# Reading a nanobody interface on a DUF6794 protein

The target is a DUF6794 domain-containing protein from Chlorobiaceae, possibly just one domain of it: MPKKSHWPKTIKNATERIIAQMSEEDKRTLRGTNKEELAKFNFGMGVYIRNKFGLFDGNEALMKACALSQHGEIYNIFYGDDPDSAAGVIIEAVWKELKSAA

The starting binder is a 124-residue nanobody: QVQLVESGGGLVQAGDSLRLACAASGITISTYAIGWFRQAPGKEREYIARIYRGDGITYYADSVKGRYTISRDNAKNTAYLQMNSLKPEDTANYYCAATLSILLLDEVKDYKYWGQGTQVTVSS

Predicted structure:
Amino acid sequence: MPKKSHWPKTIKNATERIIAQMSEEDKRTLRGTNKEELAKFNFGMGVYIRNKFGLFDGNEALMKACALSQHGEIYNIFYGDDPDSAAGVIIEAVWKELKSAA
Amino acid sequence: QVQLVESGGGLVQAGDSLRLACAASGITISTYAIGWFRQAPGKEREYIARIYRGDGITYYADSVKGRYTISRDNAKNTAYLQMNSLKPEDTANYYCAATLSILLLDEVKDYKYWGQGTQVTVSS
Repeated sequence: MPKKSHWPKTIKNATERIIAQMSEEDKRTLRGTNKEELAKFNFGMGVYIRNKFGLFDGNEALMKACALSQHGEIYNIFYGDDPDSAAGVIIEAVWKELKSAA
Repeated sequence: QVQLVESGGGLVQAGDSLRLACAASGITISTYAIGWFRQAPGKEREYIARIYRGDGITYYADSVKGRYTISRDNAKNTAYLQMNSLKPEDTANYYCAATLSILLLDEVKDYKYWGQGTQVTVSS
């Protein structure tokens, strides 16, 4: 289990850590995927994100950052724990970063 | 040259346990994700478990969750699959596979290196 003090607390830091783990083959595959098909990575990359970054284990800062990114401050009033949605935000952020760096 | 060699298969009775091993050479197993797949006669190769590179996060297909445990011994450069409470429907050729990918990891195409397989037969 990853230690709490090392979890990323921002989408940017989480994105950087995921990209550092990706092979060039992974980068090409993700870069070549249409935005509407990103959900297919929920059971691979999404599982890795949820467990590695402690989304089930109290990484509230990253969970809140992801919720705000999706819905702004209004959603924060109705905030609930949703690691699957947070992982999706991070997958999309990685995807955007890889497309802009190409 | 990369080589994965499975061992530990055999004939057992329902309810028994078996431990499969996947000995690697040509790669450092801890830097790869390792998956186990199985293929019953007349069926497609089925994903059953994976262990991610680095700190070893694991994930299991629903059909084996709670009964199988994937693990890795980095000093021996070997991955293991502990199979408990075996059923006749677990009868299959079992394959280990390795990849650097973190994207999907539950399909045959996600894995680059493959072993030759070891047969597990579970009689009722």

The site is largely helical. The binder's CDR2 loop lies along the target's Phe43 to Lys52, while CDR3 meets target residues including Met22, Asp26, Phe41 and Met45. Numbering runs sequentially along each chain, without an antibody scheme.

Every structure and effect here comes from a prediction model, and no binding has been measured. Each trial makes replacements in the parent, the leading design at that point, and is compared with it.

## Across CDR2 and CDR3

Trial 1. If I57Y, L100Y and L103Q are made together, does binding suffer? The binder's Ile57 rests against the target's Asn51 and Lys52, and Leu100 grazes target Asp26. Leu103 nestles among target Asp26, Thr29 and Phe41, and shares a backbone hydrogen bond with Met45.

Prediction: Yes, severely, and the parent stays. The model cannot place this variant reliably. Polar glutamine may suit the surface beside Phe41 poorly, but either tyrosine could also be responsible.

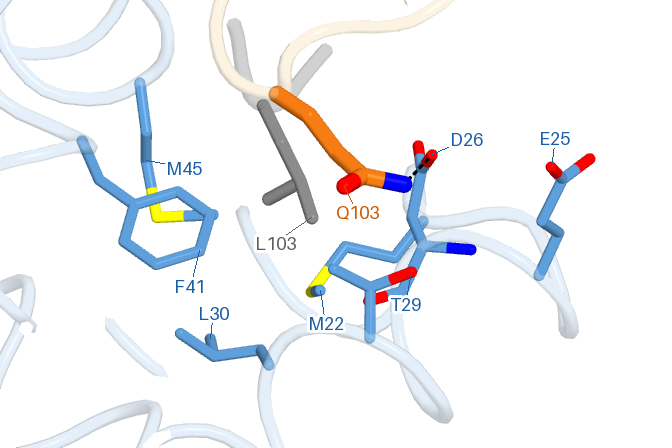
L103Q near target Asp26, Thr29, Phe41 and Met45, with the old side chain gray, the new one orange and target residues blue. The close-ups each come from a single predicted structure, whose polar contacts are dashed; only those that persist from model to model count as bonds in the text.

Trial 2. What is your call on R50L, S101Y and I102S: keep, cut or indifferent? The binder's Arg50 hydrogen-bonds to the backbone of target Phe43, and Ser101 to target Asp26. Ile102 leans on the target's Met22 and Tyr48 while its backbone bonds to Asp26 and Met45.

Prediction: Cut; binding worsens sharply. No dependable complex emerges. Two hydrogen-bonding side chains and a hydrophobic one change at once, so the blame cannot be divided.

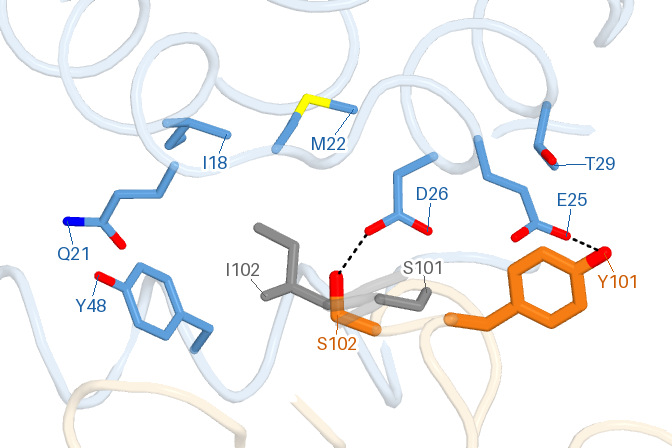
I102S and S101Y beside target Met22, Asp26 and Tyr48.

Trial 3. Would R53H, Y59N and S101R be a step backward? The binder's Arg53 brushes target Gln21, Tyr59 lies against target Val47, and Ser101 bonds to target Asp26.

Prediction: Yes, binding worsens, and the set is dropped. The variant's position is uncertain. Arginine might seem a natural partner for aspartate, but it could be too long to replace serine here, and the other replacements cloud the reading.

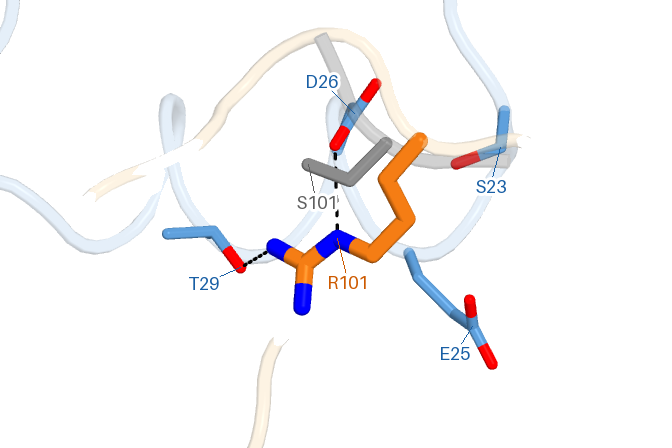
S101R near target Ser23, Glu25, Asp26 and Thr29.

## CDR2 and the helix around Val47

Trial 4. Can you order Y52K without worrying about losing binding? The binder's Tyr52 hydrogen-bonds to the backbone of target Gly44 and sits against target Tyr48.

Prediction: No, binding likely drops steeply, so tyrosine stays. The model finds no convincing arrangement. Lysine can donate a hydrogen bond, but it probably cannot replace a flat ring against the helix, and it brings charge to a largely nonpolar surface.

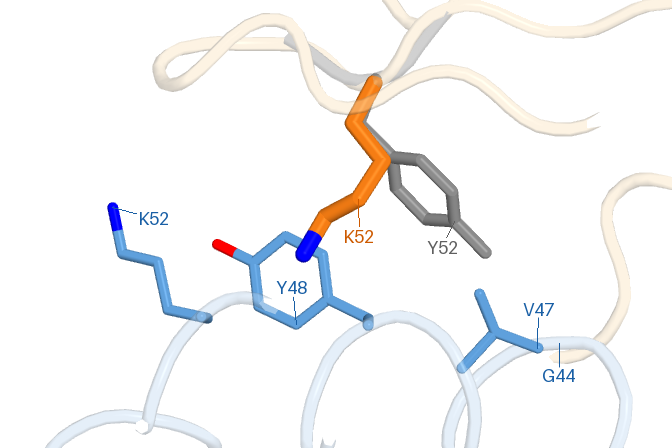
Y52K, with the variant laid onto the parent's pose, near target Gly44, Val47, Tyr48 and Lys52.

Trial 5. Does D55Y represent an improvement? The binder's Asp55 has only a glancing contact with the target's Lys52.

Prediction: No, a regression, and it is discarded. With no trustworthy complex to inspect, one guess is that aspartate's negative charge helps near that lysine even without close contact.

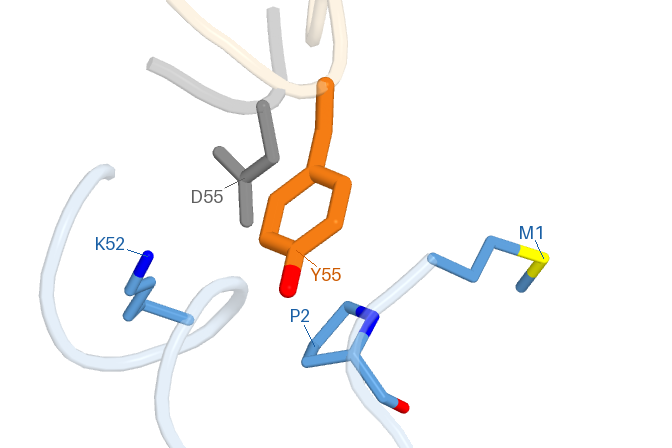
D55Y near target Met1, Pro2 and Lys52.

Trial 6. What do I57H, Y59R and L100T do to binding? In the parent, Ile57 contacts the target's Asn51 and Lys52, Tyr59 covers its Val47, and Leu100 skims its Asp26.

Prediction: Nothing notable; binding holds steady and the parent is retained. His57 now meets target Val47, Arg59 reaches target Phe43, and Thr100 has no lasting partner. The new contacts seem to compensate for the old, suggesting that this edge can rearrange.

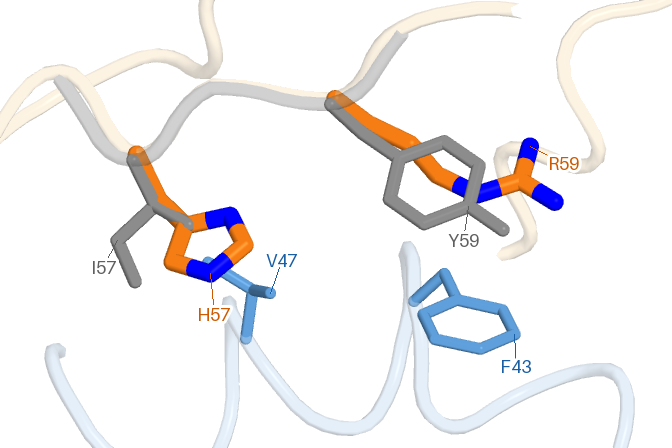
I57H and Y59R near target Phe43 and Val47, with the old binder laid onto the new pose.

Trial 7. If R50W is made, does binding suffer? The binder's Arg50 donates a hydrogen bond to the backbone of target Phe43.

Prediction: No, it holds steady, though without a gain the replacement is not adopted. Trp50 gives up that bond and settles against target Val47, apparently trading polar contact for hydrophobic contact of similar worth.

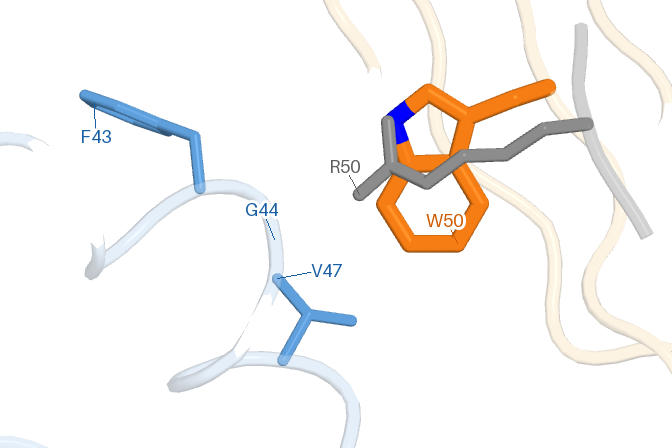
R50W beside target Phe43, Gly44 and Val47.

## CDR3 between Asp26 and Met45

Trial 8. Keep, cut or indifferent on S101Y alone? The binder's Ser101 offers its hydroxyl to target Asp26.

Prediction: Cut; binding falls dramatically. The model no longer settles on a complex. Tyrosine also has a hydroxyl, but holds it much farther from the backbone, so short reach probably matters. This replacement could by itself account for trial 2.

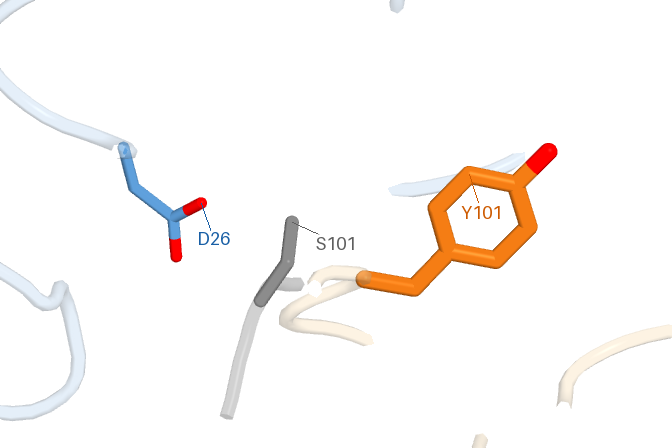
S101Y beside target Asp26.

Trial 9. Would L100I, S101L and L103S set this binder back? Its Leu100 lightly touches target Asp26, and Ser101 bonds to that same residue. Leu103 fits against the target's Asp26, Thr29 and Phe41, with a backbone bond to Met45.

Prediction: Yes, badly, and the parent stands. No reliable placement is found. Leucine at 101 cannot bond to aspartate through its side chain, and serine at 103 offers little nonpolar surface. Either could matter, and L100I is not tested separately.

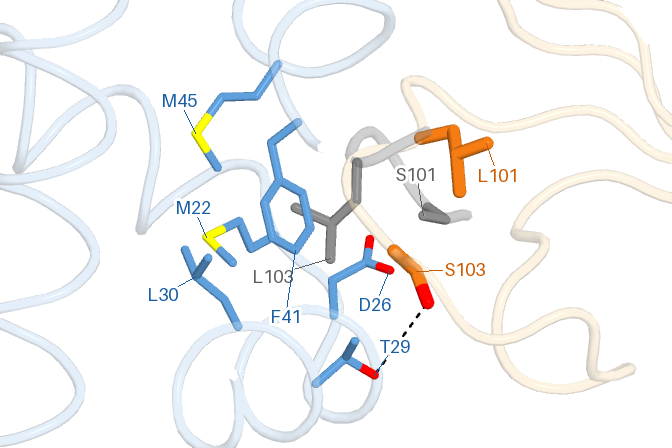
L103S and S101L near target Asp26, Thr29, Phe41 and Met45.

Trial 10. Can you order I102F without fear of losing binding? The binder's Ile102 lies against target Met22 and Tyr48, its backbone tied to Asp26 and Met45.

Prediction: Yes, binding should improve greatly, and this variant becomes the parent. Phe102 preserves those interactions and adds side-chain contact with target Ile18 and Met45. The binder's Ile57 also gains target Tyr48. In this setting, the ring seems to fill a hydrophobic pocket more fully.

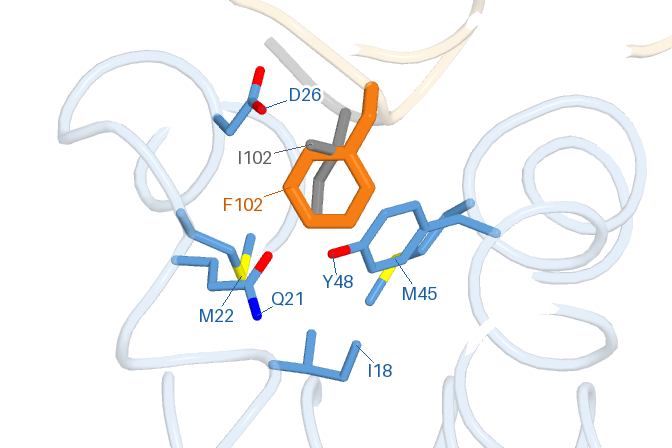
I102F among target Ile18, Met22, Met45 and Tyr48.

Trial 11. Is F102R an improvement? The binder's Phe102 sits among target Ile18, Met22, Met45 and Tyr48, with backbone bonds to Asp26 and Met45.

Prediction: No, a major regression, so phenylalanine remains. The model cannot dock the variant with confidence. Arginine is large too, but burying its charge among these greasy side chains is probably costly.

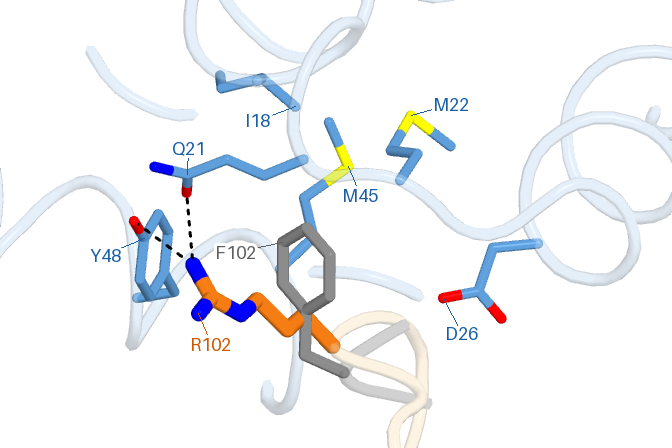
F102R among target Ile18, Met22, Asp26, Met45 and Tyr48.

## Both loops around Tyr48 and Gln21

Trial 12. What does I57A do to binding? The binder's Ile57 now spans target Tyr48, Asn51 and Lys52.

Prediction: It weakens binding considerably and is rejected. Ala57 touches only Tyr48. The binder's Asp55 gains contact and a hydrogen bond with that tyrosine, but its Tyr52 stops nestling against target Gly44 and Val47. Since histidine is tolerated within trial 6, position 57 may need some bulk to seat the loop.

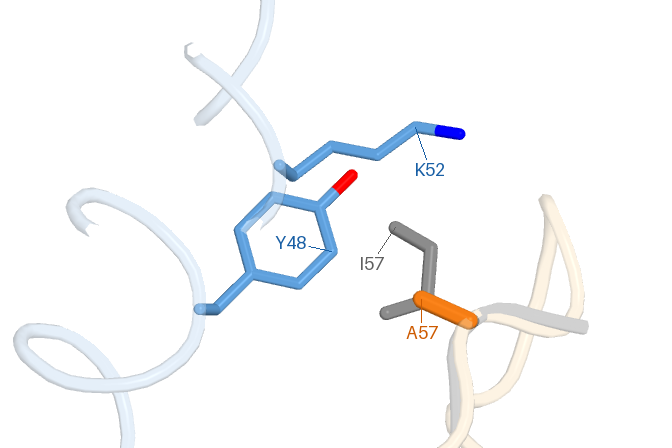
I57A near target Tyr48 and Lys52, with the old binder laid onto the new pose.

Trial 13. If R53G, S101R and L103F are combined, does binding suffer? In this parent, Arg53 hydrogen-bonds to the backbone of target Gln21, and Ser101 to target Asp26. Leu103 contacts target Asp26, Thr29, Phe41 and Met45, and keeps its backbone bond to Met45.

Prediction: Yes, heavily, and none is kept. The complex is too uncertain to read. Glycine removes a bonding side chain and the other replacements may crowd CDR3, but their effects cannot be separated.

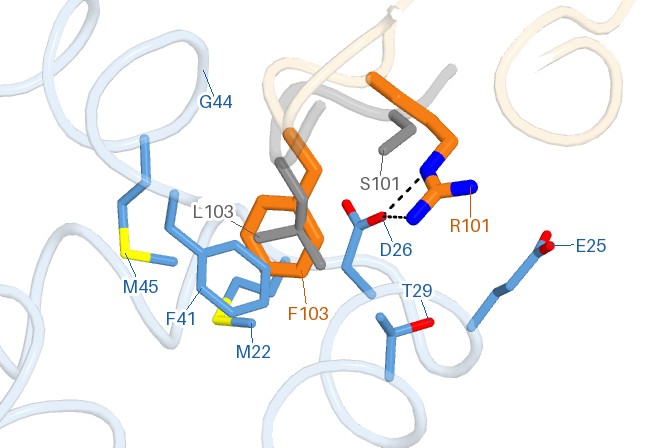
L103F and S101R near target Asp26, Thr29, Phe41 and Met45.

Trial 14. What is your call on R53N? The binder's Arg53 reaches to the backbone of target Gln21.

Prediction: Cut; binding worsens markedly. Asn53 merely grazes target Tyr48, and the binder's Tyr52 loses its close fit against target Gly44. Asparagine is probably too short to bridge to Gln21.

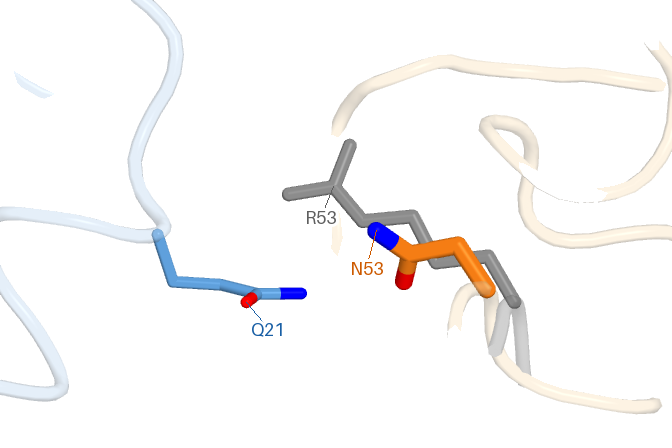
R53N and target Gln21.

Trial 15. Would L103I be a step backward? The binder's Leu103 is flanked by target Asp26, Thr29, Phe41 and Met45, and bonds to Met45 backbone to backbone.

Prediction: No, a step forward, giving a new parent. Ile103 has the same partners, while the binder's Phe102 loses side-chain contact with Met45. The contacts do not explain the gain, though isoleucine's branching near the backbone may steady the loop.

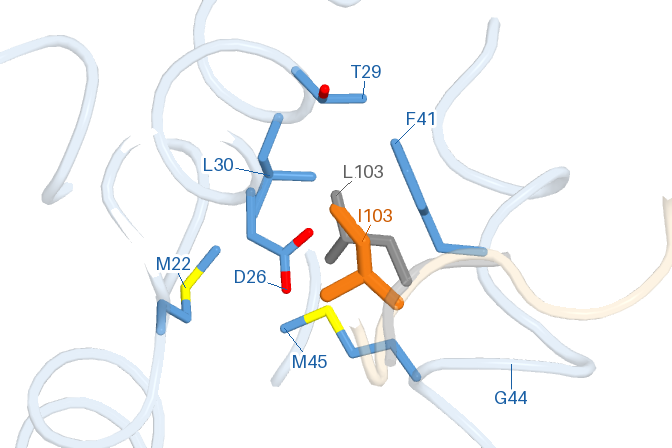
L103I among target Asp26, Thr29, Phe41 and Met45.

Trial 16. Can you safely order Y52K in this parent? The binder's Tyr52 lies across target Gly44, Val47 and Tyr48, and hydrogen-bonds to the Gly44 backbone.

Prediction: No, binding likely plunges, and tyrosine is retained. As in trial 4, no credible complex forms in the model. The changes in CDR3 apparently cannot make up for losing this ring.

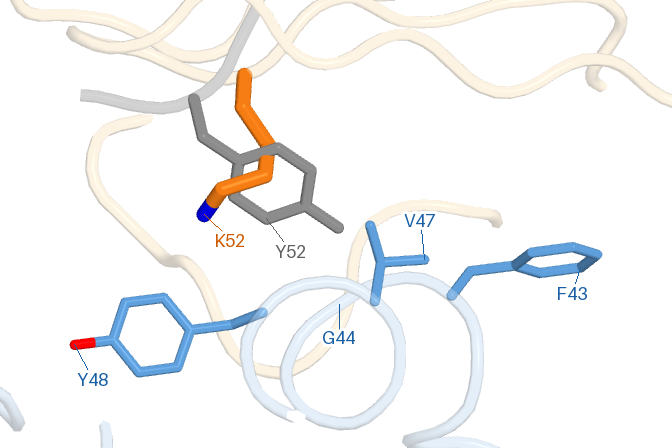
Y52K near target Phe43, Gly44, Val47 and Tyr48.

## CDR3 and positions away from the contact surface

Trial 17. Does the variant with I34V, F102I and E107S represent an improvement in predicted binding? The binder's Ile34, in CDR1, and Glu107 have no stable contact with the target. Phe102 touches target Ile18, Gln21, Met22 and Tyr48, with a backbone bond to Met45.

Prediction: Yes, an improvement, and all three carry forward. Ile102 gives up Ile18, keeps the other partners and regains the backbone bond to target Asp26. The binder's Leu105 gains target Gly44, while Leu104 loses target Lys40. Val34 and Ser107 stay off the target but might influence loop shape. No single replacement can be credited, so this does not show that isoleucine beats phenylalanine.

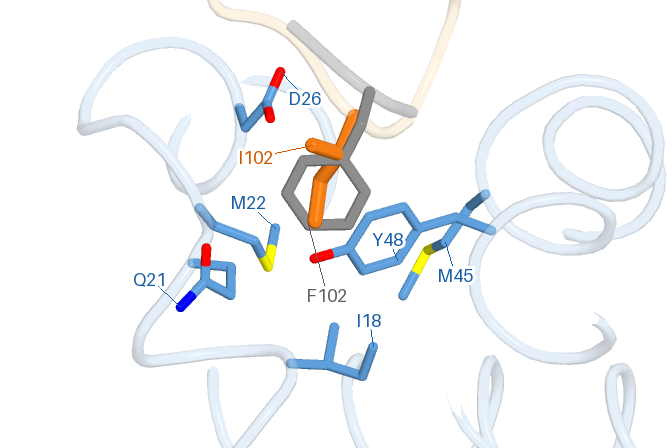
F102I among target Ile18, Gln21, Met22, Asp26, Met45 and Tyr48.

Trial 18. What does V108A do to binding? The binder's Val108 makes no consistent contact with the target.

Prediction: Nothing notable; binding holds steady and valine stays. Ala108 is likewise out of contact, which probably explains the indifference.

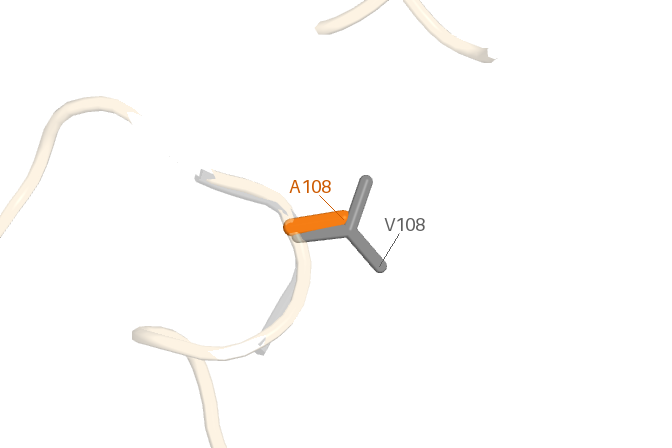
V108A, with no target residue close enough to be drawn.

## What this target wants from a binder

The best design overall comes from trial 17: QVQLVESGGGLVQAGDSLRLACAASGITISTYAVGWFRQAPGKEREYIARIYRGDGITYYADSVKGRYTISRDNAKNTAYLQMNSLKPEDTANYYCAATLSIILLDSVKDYKYWGQGTQVTVSS

It differs from the start by I34V, L103I and E107S, with position 102 back at isoleucine. It is predicted to bind far better than the start, through a confidently modelled interface.

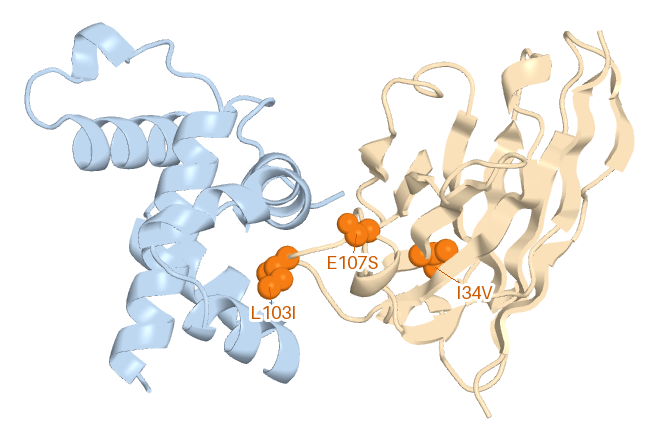
The final complex, with the target pale blue, the binder pale orange and side chains that differ from the start as orange spheres.

In CDR3, the predictions favor small, polar Ser101 for target Asp26, followed by hydrophobic residues. Position 102 takes isoleucine or phenylalanine against target Met22 and Tyr48, and isoleucine is preferred to leucine at 103, beside target Thr29 and Phe41. The backbone of both binder positions bonds to target Met45, while Leu104 and Leu105 cover target Phe41 and Gly44.

In CDR2, they favor the Tyr52 ring against the target's helix, long Arg53 reaching target Gln21, and some bulk at 57. Asp55 is also worth keeping, and forms a salt bridge with target Lys52 in the final model. Positions 50 and 59 appear more adaptable, although the evidence for 59 comes from a combined change.

The predictions argue against positive charge at binder positions 52 and 102, bulky side chains at 101, tyrosine at 55, and shortening 53 or 57. Polar residues at 103 also look risky, though they are tested only alongside other replacements.